# Designing a minibinder for Immunity protein 50

The starting design is a 64-residue minibinder that lies along an exposed strand edge of its target, Immunity protein 50 from Enterobacterales.

Target sequence: MFEIKNDDALFRFSFIERIEEPEDRRQDLIMCWLEVAGSGISLECECEFSLFDLEEFRDKLRHFYQSLAANQAVPPIVYAPRTNTFQCDIRHAADADVIGFNFKITPNMLTRWTVEGGTLIDQSYFPDLIWGIDSILAN

Starting binder: GRTVYIEIYVLLPNGELYVFTIKVEIDDDDDDDDRRRRRYRAINIFIVIDEDGNISLRFRRVRN

The predicted pose of the binder on its target:
Amino acid sequence: MFEIKNDDALFRFSFIERIEEPEDRRQDLIMCWLEVAGSGISLECECEFSLFDLEEFRDKLRHFYQSLAANQAVPPIVYAPRTNTFQCDIRHAADADVIGFNFKITPNMLTRWTVEGGTLIDQSYFPDLIWGIDSILAN
Amino acid sequence: GRTVYIEIYVLLPNGELYVFTIKVEIDDDDDDDDRRRRRYRAINIFIVIDEDGNISLRFRRVRN
């Protein structure tokens, strides 16, 4: 699973189901369960990705991490897929060792309500985050 | 078009439960990502407020 957990926040999504698109496997629908908690608020909802969009997120995380490991400046990740309940922004804070993970969740596109939040992470989170997505993709 | 029901359950700290339903009509031609999402007939929204003021939200889709 993809999981960020620290003293202040929980953000995770885990695999539920994959719905194949036989004519185009890149459009396979990957259903995940999203859990968010922090500051006296918790949220649970379904979150879906296309295979293409989830691979893109994993690839952006790899690139960001590789650049951090090489001590290179990296542009922010701005992840806002059209088919996804989940959007996020990942960027350096003012301190180069500190990375902001900021998210926007739209649990129900019909009502268009959103839940937004963020937490601070560091470089050491990335291997497990990338592996968590790879594990979802292997289903 | 399609009809979707939004069913909202609010549980208060005193144990009172409020339930209400909103009927939404959707024009199929306006749904850009229809094939990438499962179609659903209802959305259940559970809102629990505890004695300390903590808020728990759960959104579940009820599929066709």

All structures and outcomes described here are computed, not measured.

The binder's fourth strand pairs with the target's backbone around G40 to E46, where binder arginines meet target glutamates. Binder V4, I26 and I43 gather around target L110, while a charged helix reaches toward target R82 and T83. Each variant is compared with the working design, the best so far. Replacements are always in the binder.

## 1. Position 37

What does R37->Y do?

The variant ranks higher and becomes the working design. Arginine only grazes target M109, whereas tyrosine rests against N108, M109 and L110 and hydrogen-bonds to the M109 backbone. Its ring and hydroxyl probably suit a loop offering both nonpolar surface and polar backbone.

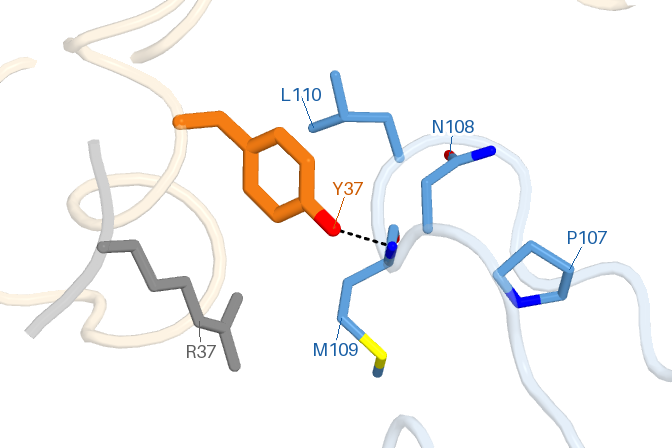
R37->Y beside target N108, M109 and L110, with the old binder laid onto the new pose, the old side chain gray, the new one orange and target residues blue. Throughout, dashed lines are the polar contacts of just the one model drawn; the discussion ignores those that don't recur across predictions.

## 2. Positions 33, 36 and 59

How do D33->P, R36->F and F59->M fare together?

They rank far lower, and the binder cannot be placed reliably. Previously, D33 brushed target M109, R36 hydrogen-bonded to the T83 backbone, and F59 lay against L43, C45 and P107. Proline may disturb the helix, but no single replacement can be blamed.

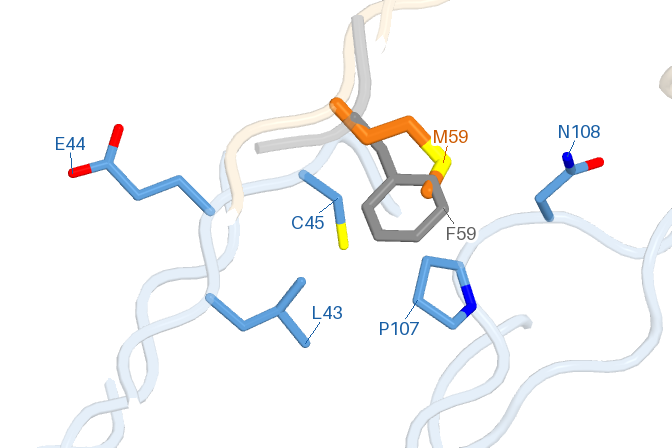
F59->M near target L43, C45 and P107.

## 3. Positions 57, 58 and 59

What follows from L57->I, R58->K and F59->V?

This combination ranks higher, and all three replacements are carried forward. I57 and V59 preserve the backbone pairing and both reach target W113, though position 59 leaves L43 and C45. K58 gives up the salt bridge to E44 but touches W33. Beta-branched side chains favor strands, which may help, although the credit cannot be divided.

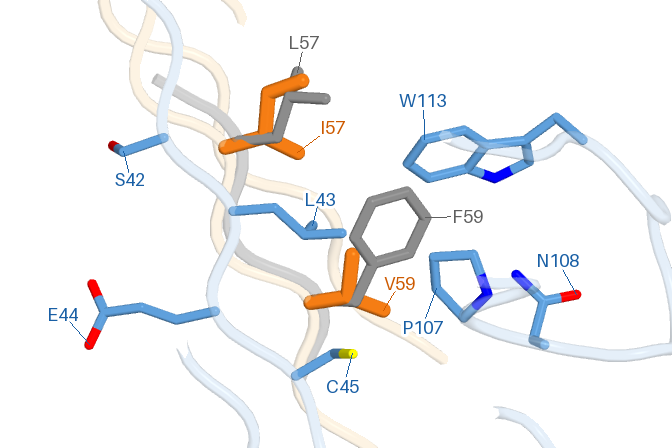
F59->V and L57->I near target L43, P107 and W113.

## 4. Position 61

What is the effect of R61->W?

The variant ranks far lower. Tryptophan keeps arginine's hydrogen bonds to target E46 and P107 and adds contact with N108, but cannot form its salt bridge to E48. Binder Y37 also loses N108. Positive charge seems to matter at this position, even though binder R39 now pairs with E48.

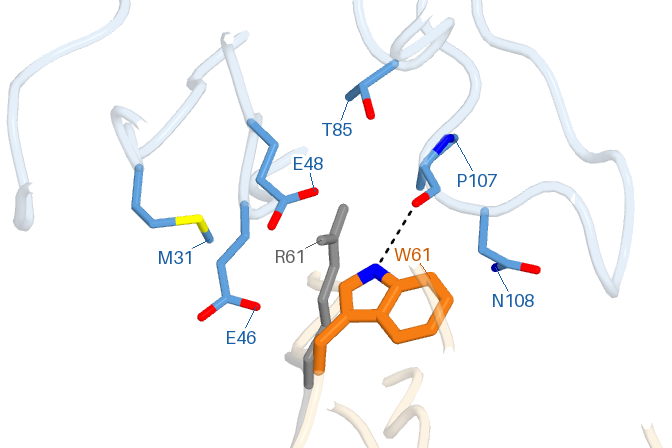
R61->W near target E46, E48, P107 and N108.

## 5. Position 61

And R61->D?

Aspartate also ranks far lower. The E48 salt bridge and the hydrogen bonds to target E46 and P107 disappear, and a negative charge now sits near E46. Repulsion probably compounds the loss of arginine.

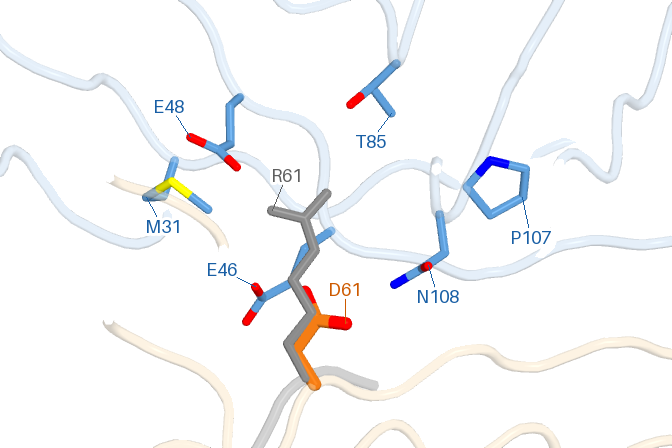
R61->D near target E46, E48 and P107.

## 6. Positions 58, 60 and 63

Where do K58->R, R60->F and R63->Q leave the design?

It ranks far lower. R58 touches target E44 but not W33, F60 stays against W33, and Q63 loses the salt bridge to E17. Binder I6, Y37 and V59 also shed contacts. Removing positive charge near acidic residues may hurt, but the effects are not separated.

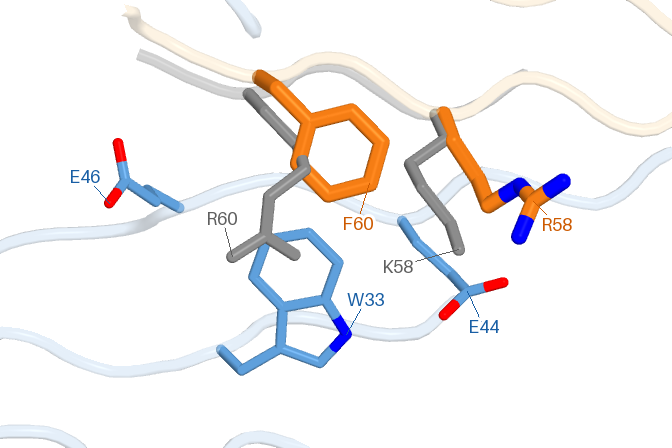
K58->R and R60->F near target W33, E44 and E46.

## 7. Positions 4, 6 and 37

What happens with V4->L, I6->L and Y37->H?

The result ranks far lower. L4 still meets target L110, but L6 only skims T111, and H37 retains none of tyrosine's hold on N108 to L110. Weaker contact with this loop is a plausible cause, though the leucines may share responsibility with histidine.

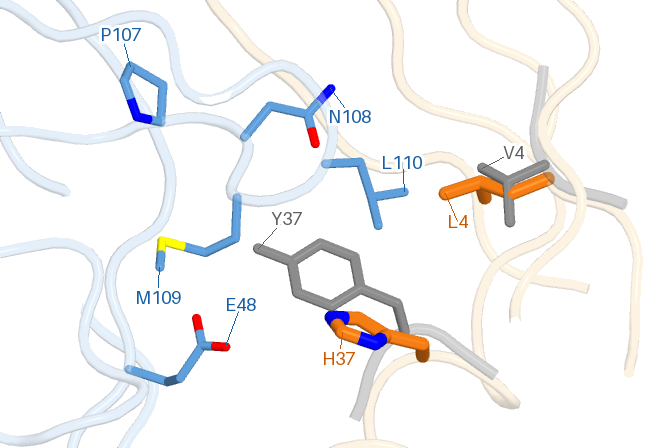
Y37->H and V4->L near target N108, M109 and L110.

## 8. Positions 43, 56 and 61

How does a variant with I43->E, S56->Y and R61->Y compare?

It ranks far lower, with no dependable binding arrangement predicted. The replacements remove a nonpolar partner for target L110, the serine that hydrogen-bonds to S42, and the arginine that pairs with E48. Any of these could contribute.

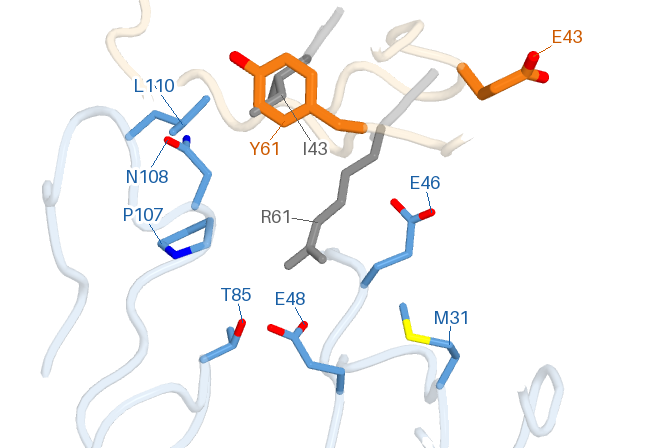
R61->Y and I43->E near target E46, E48 and L110, with the variant laid onto the earlier design's pose.

## 9. Positions 2 and 33

What comes of R2->F and D33->L?

The pair ranks higher and joins the working design. Position 2 has no lasting target contact before or after. Position 33 trades a salt bridge with target R82 for a glancing touch on M109, and binder R39 gains I19. These contacts do not explain the improvement, though leucine generally favors helices more than aspartate does.

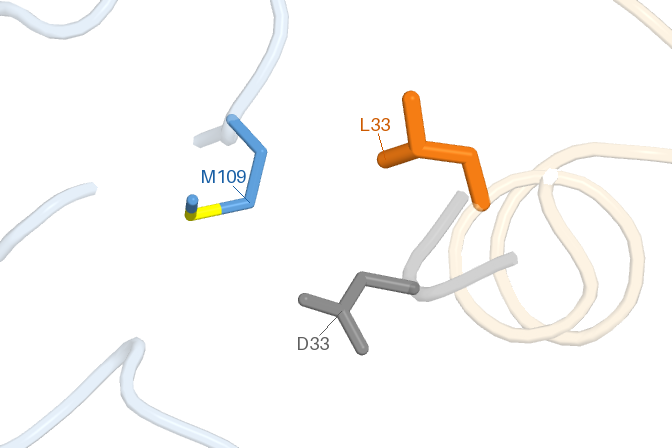
D33->L beside target M109, with the old binder laid onto the new pose.

## 10. Positions 32, 39 and 55

How do D32->L, R39->V and I55->S perform?

Together they rank lower. L32 gains contact with target M109, V39 loses I19, and S55 keeps the backbone bonds to G40 and S42. Losing I19, or serine's weaker strand preference, might outweigh the new contact.

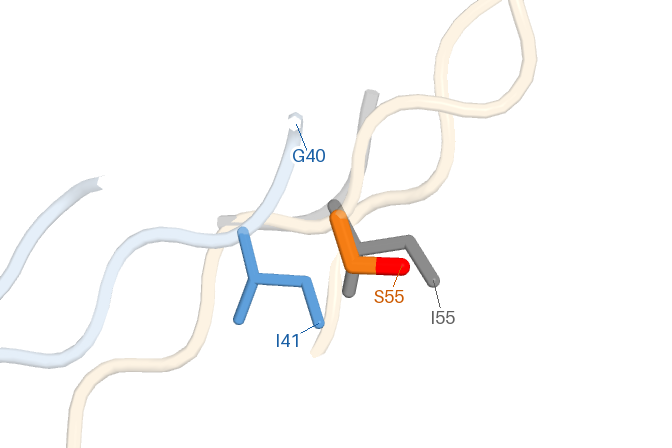
I55->S beside target G40 and I41.

## 11. Position 59

What does V59->T change?

The variant ranks about level, so valine stays. Threonine keeps the backbone bond to target E44 and the contact with W113, while exchanging P107 for C45. The two side chains have similar shapes, which probably explains the tolerance.

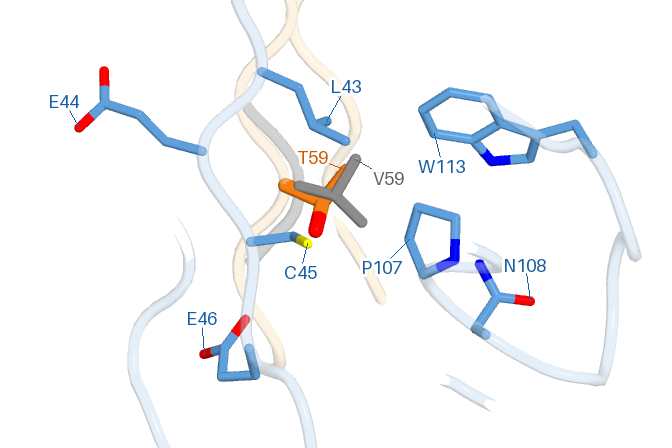
V59->T near target E44, C45, P107 and W113.

## 12. Position 37

What happens after Y37->K?

Lysine ranks far lower. It touches target L29, abandoning N108, L110 and the hydrogen bond to M109, and binder R36 loses its salt bridge to E48. Like the original arginine, this flexible, charged side chain seems a poor match for the loop.

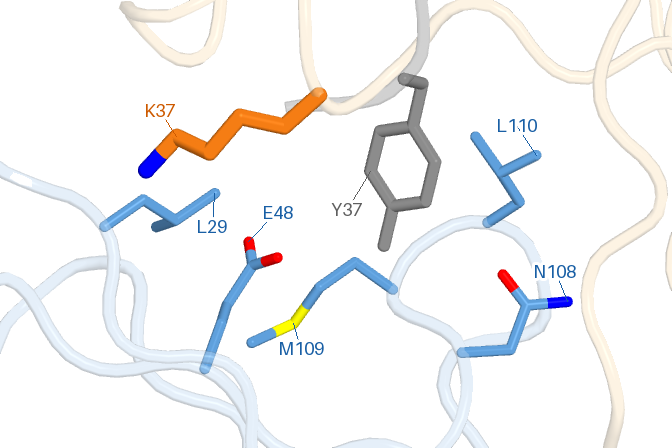
Y37->K near target L29, N108, M109 and L110.

## 13. Positions 36 and 60

What is the outcome of R36->Y with R60->D?

The design ranks lower. Y36 spreads over target L29, E48 and T83 and hydrogen-bonds to T83, but forfeits the E48 salt bridge. D60 hardly reaches W33, where arginine rested. Both replacements make the binder more negative near an acidic surface, which may offset tyrosine's added contacts.

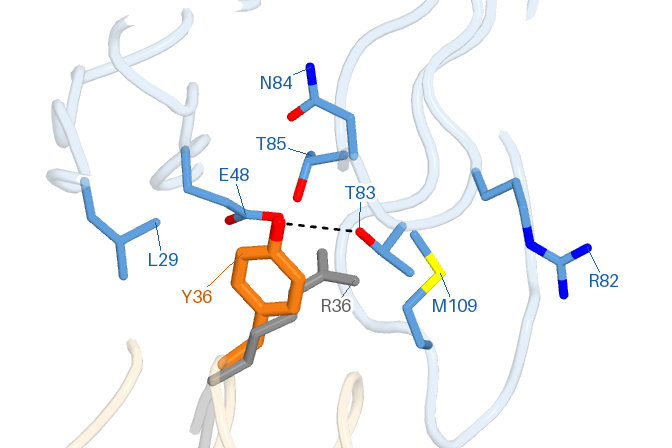
R36->Y near target L29, E48 and T83.

## 14. Positions 56 and 60

What about S56->T and R60->I?

The ranking is essentially unchanged, and neither is kept. T56 preserves the hydrogen bond to target S42, and I60 still lies against W33. Position 60 therefore appears able to manage without a positive charge.

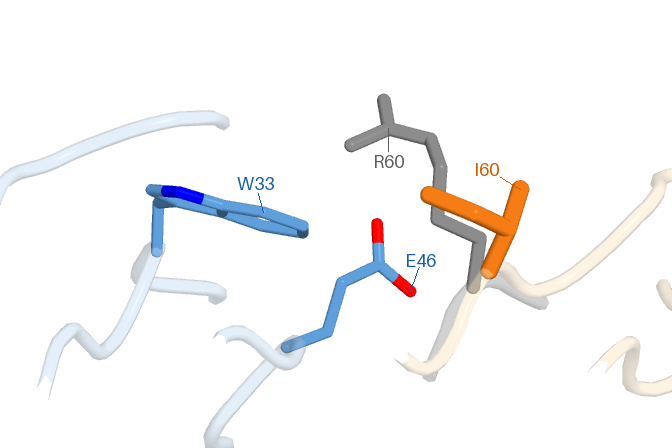
R60->I near target W33 and E46.

## 15. Position 32

How does D32->E fare?

It ranks much the same, so aspartate remains. D32 has no consistent target partner, and the longer glutamate merely brushes R82, T83 and M109. This position seems peripheral.

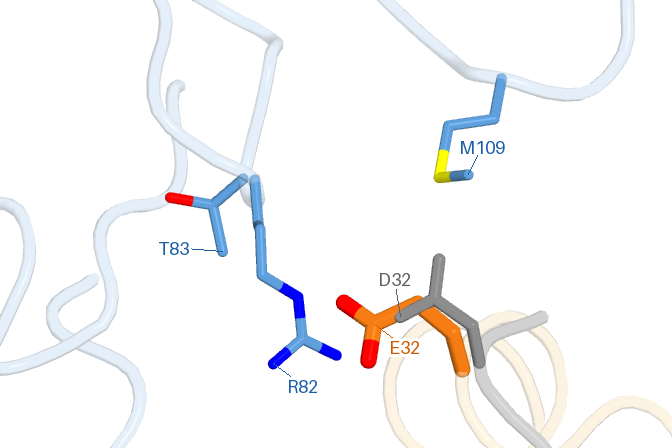
D32->E near target R82, T83 and M109.

## 16. Positions 32, 35 and 37

What results from D32->S, R35->G and Y37->F?

This variant ranks far lower. Position 32 stays out of contact, and G35 loses a faint touch on target Q27. F37 lies against M109 and L110 but loses N108 and, lacking a hydroxyl, the bond to the M109 backbone. That bond may matter, but glycine could also destabilize the helix.

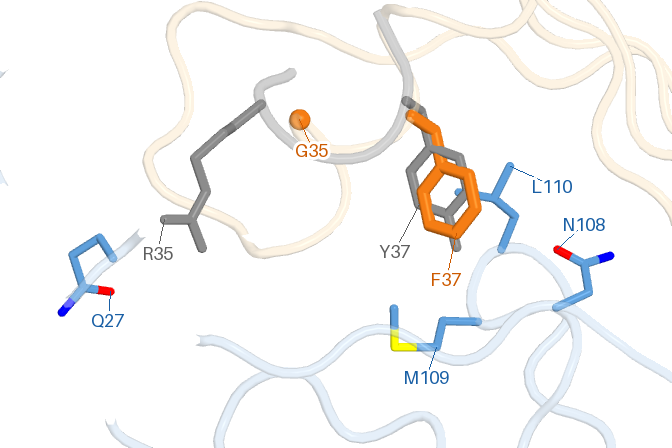
Y37->F and R35->G near target Q27, N108, M109 and L110.

## 17. Positions 32, 36 and 60

How do D32->N, R36->Y and R60->E compare?

The combination ranks lower. N32 makes no lasting contact, Y36 covers target L29, E48, T83 and M109 without the salt bridge, and E60 leaves W33. As in variant 13, tyrosine at 36 accompanies an acid at 60, so their effects remain entangled.

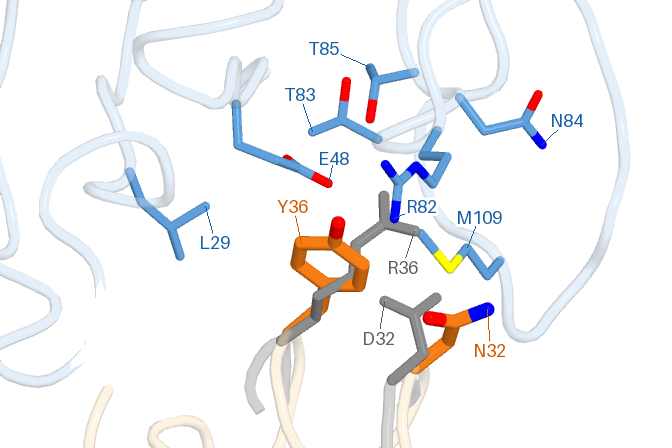
R36->Y and D32->N near target L29, E48, T83 and M109.

## What this target wants

The best design is variant 9, which carries R2->F, D33->L, R37->Y, L57->I, R58->K and F59->V. It ranks far higher than the start, and its interface is predicted with confidence.

Final binder: GFTVYIEIYVLLPNGELYVFTIKVEIDDDDDDLDRRYRRYRAINIFIVIDEDGNISIKVRRVRN

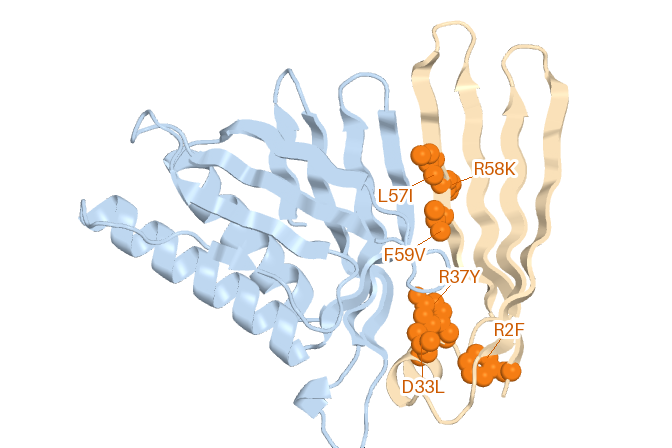
The whole final complex, with the target pale blue, the binder pale orange and side chains that differ from the start as orange spheres.

The predictions favor a binder strand that pairs with target G40 to E46 through positions 55, 57, 59 and 61. Beta-branched residues at 57 and 59 sit well against target W113, and threonine is tolerated at 59. A small hydroxyl side chain at 56 serves target S42, while 58 and 60 offer their hydrocarbon portions to W33.

At the target's N108 to T111 loop, the predictions favor tyrosine at binder position 37, alongside nonpolar V4, I6, V24, I26 and I43 around L110. They also favor arginine at 61, facing target E46 and E48. Binder R36 and R63 add salt bridges to E48 and E17, although neither is tested alone.

The clearest changes to avoid are lysine at 37 and tryptophan or aspartate at 61. Acids at 60 and proline or glycine in the helix are also suspect, but they appear only in combination with other replacements.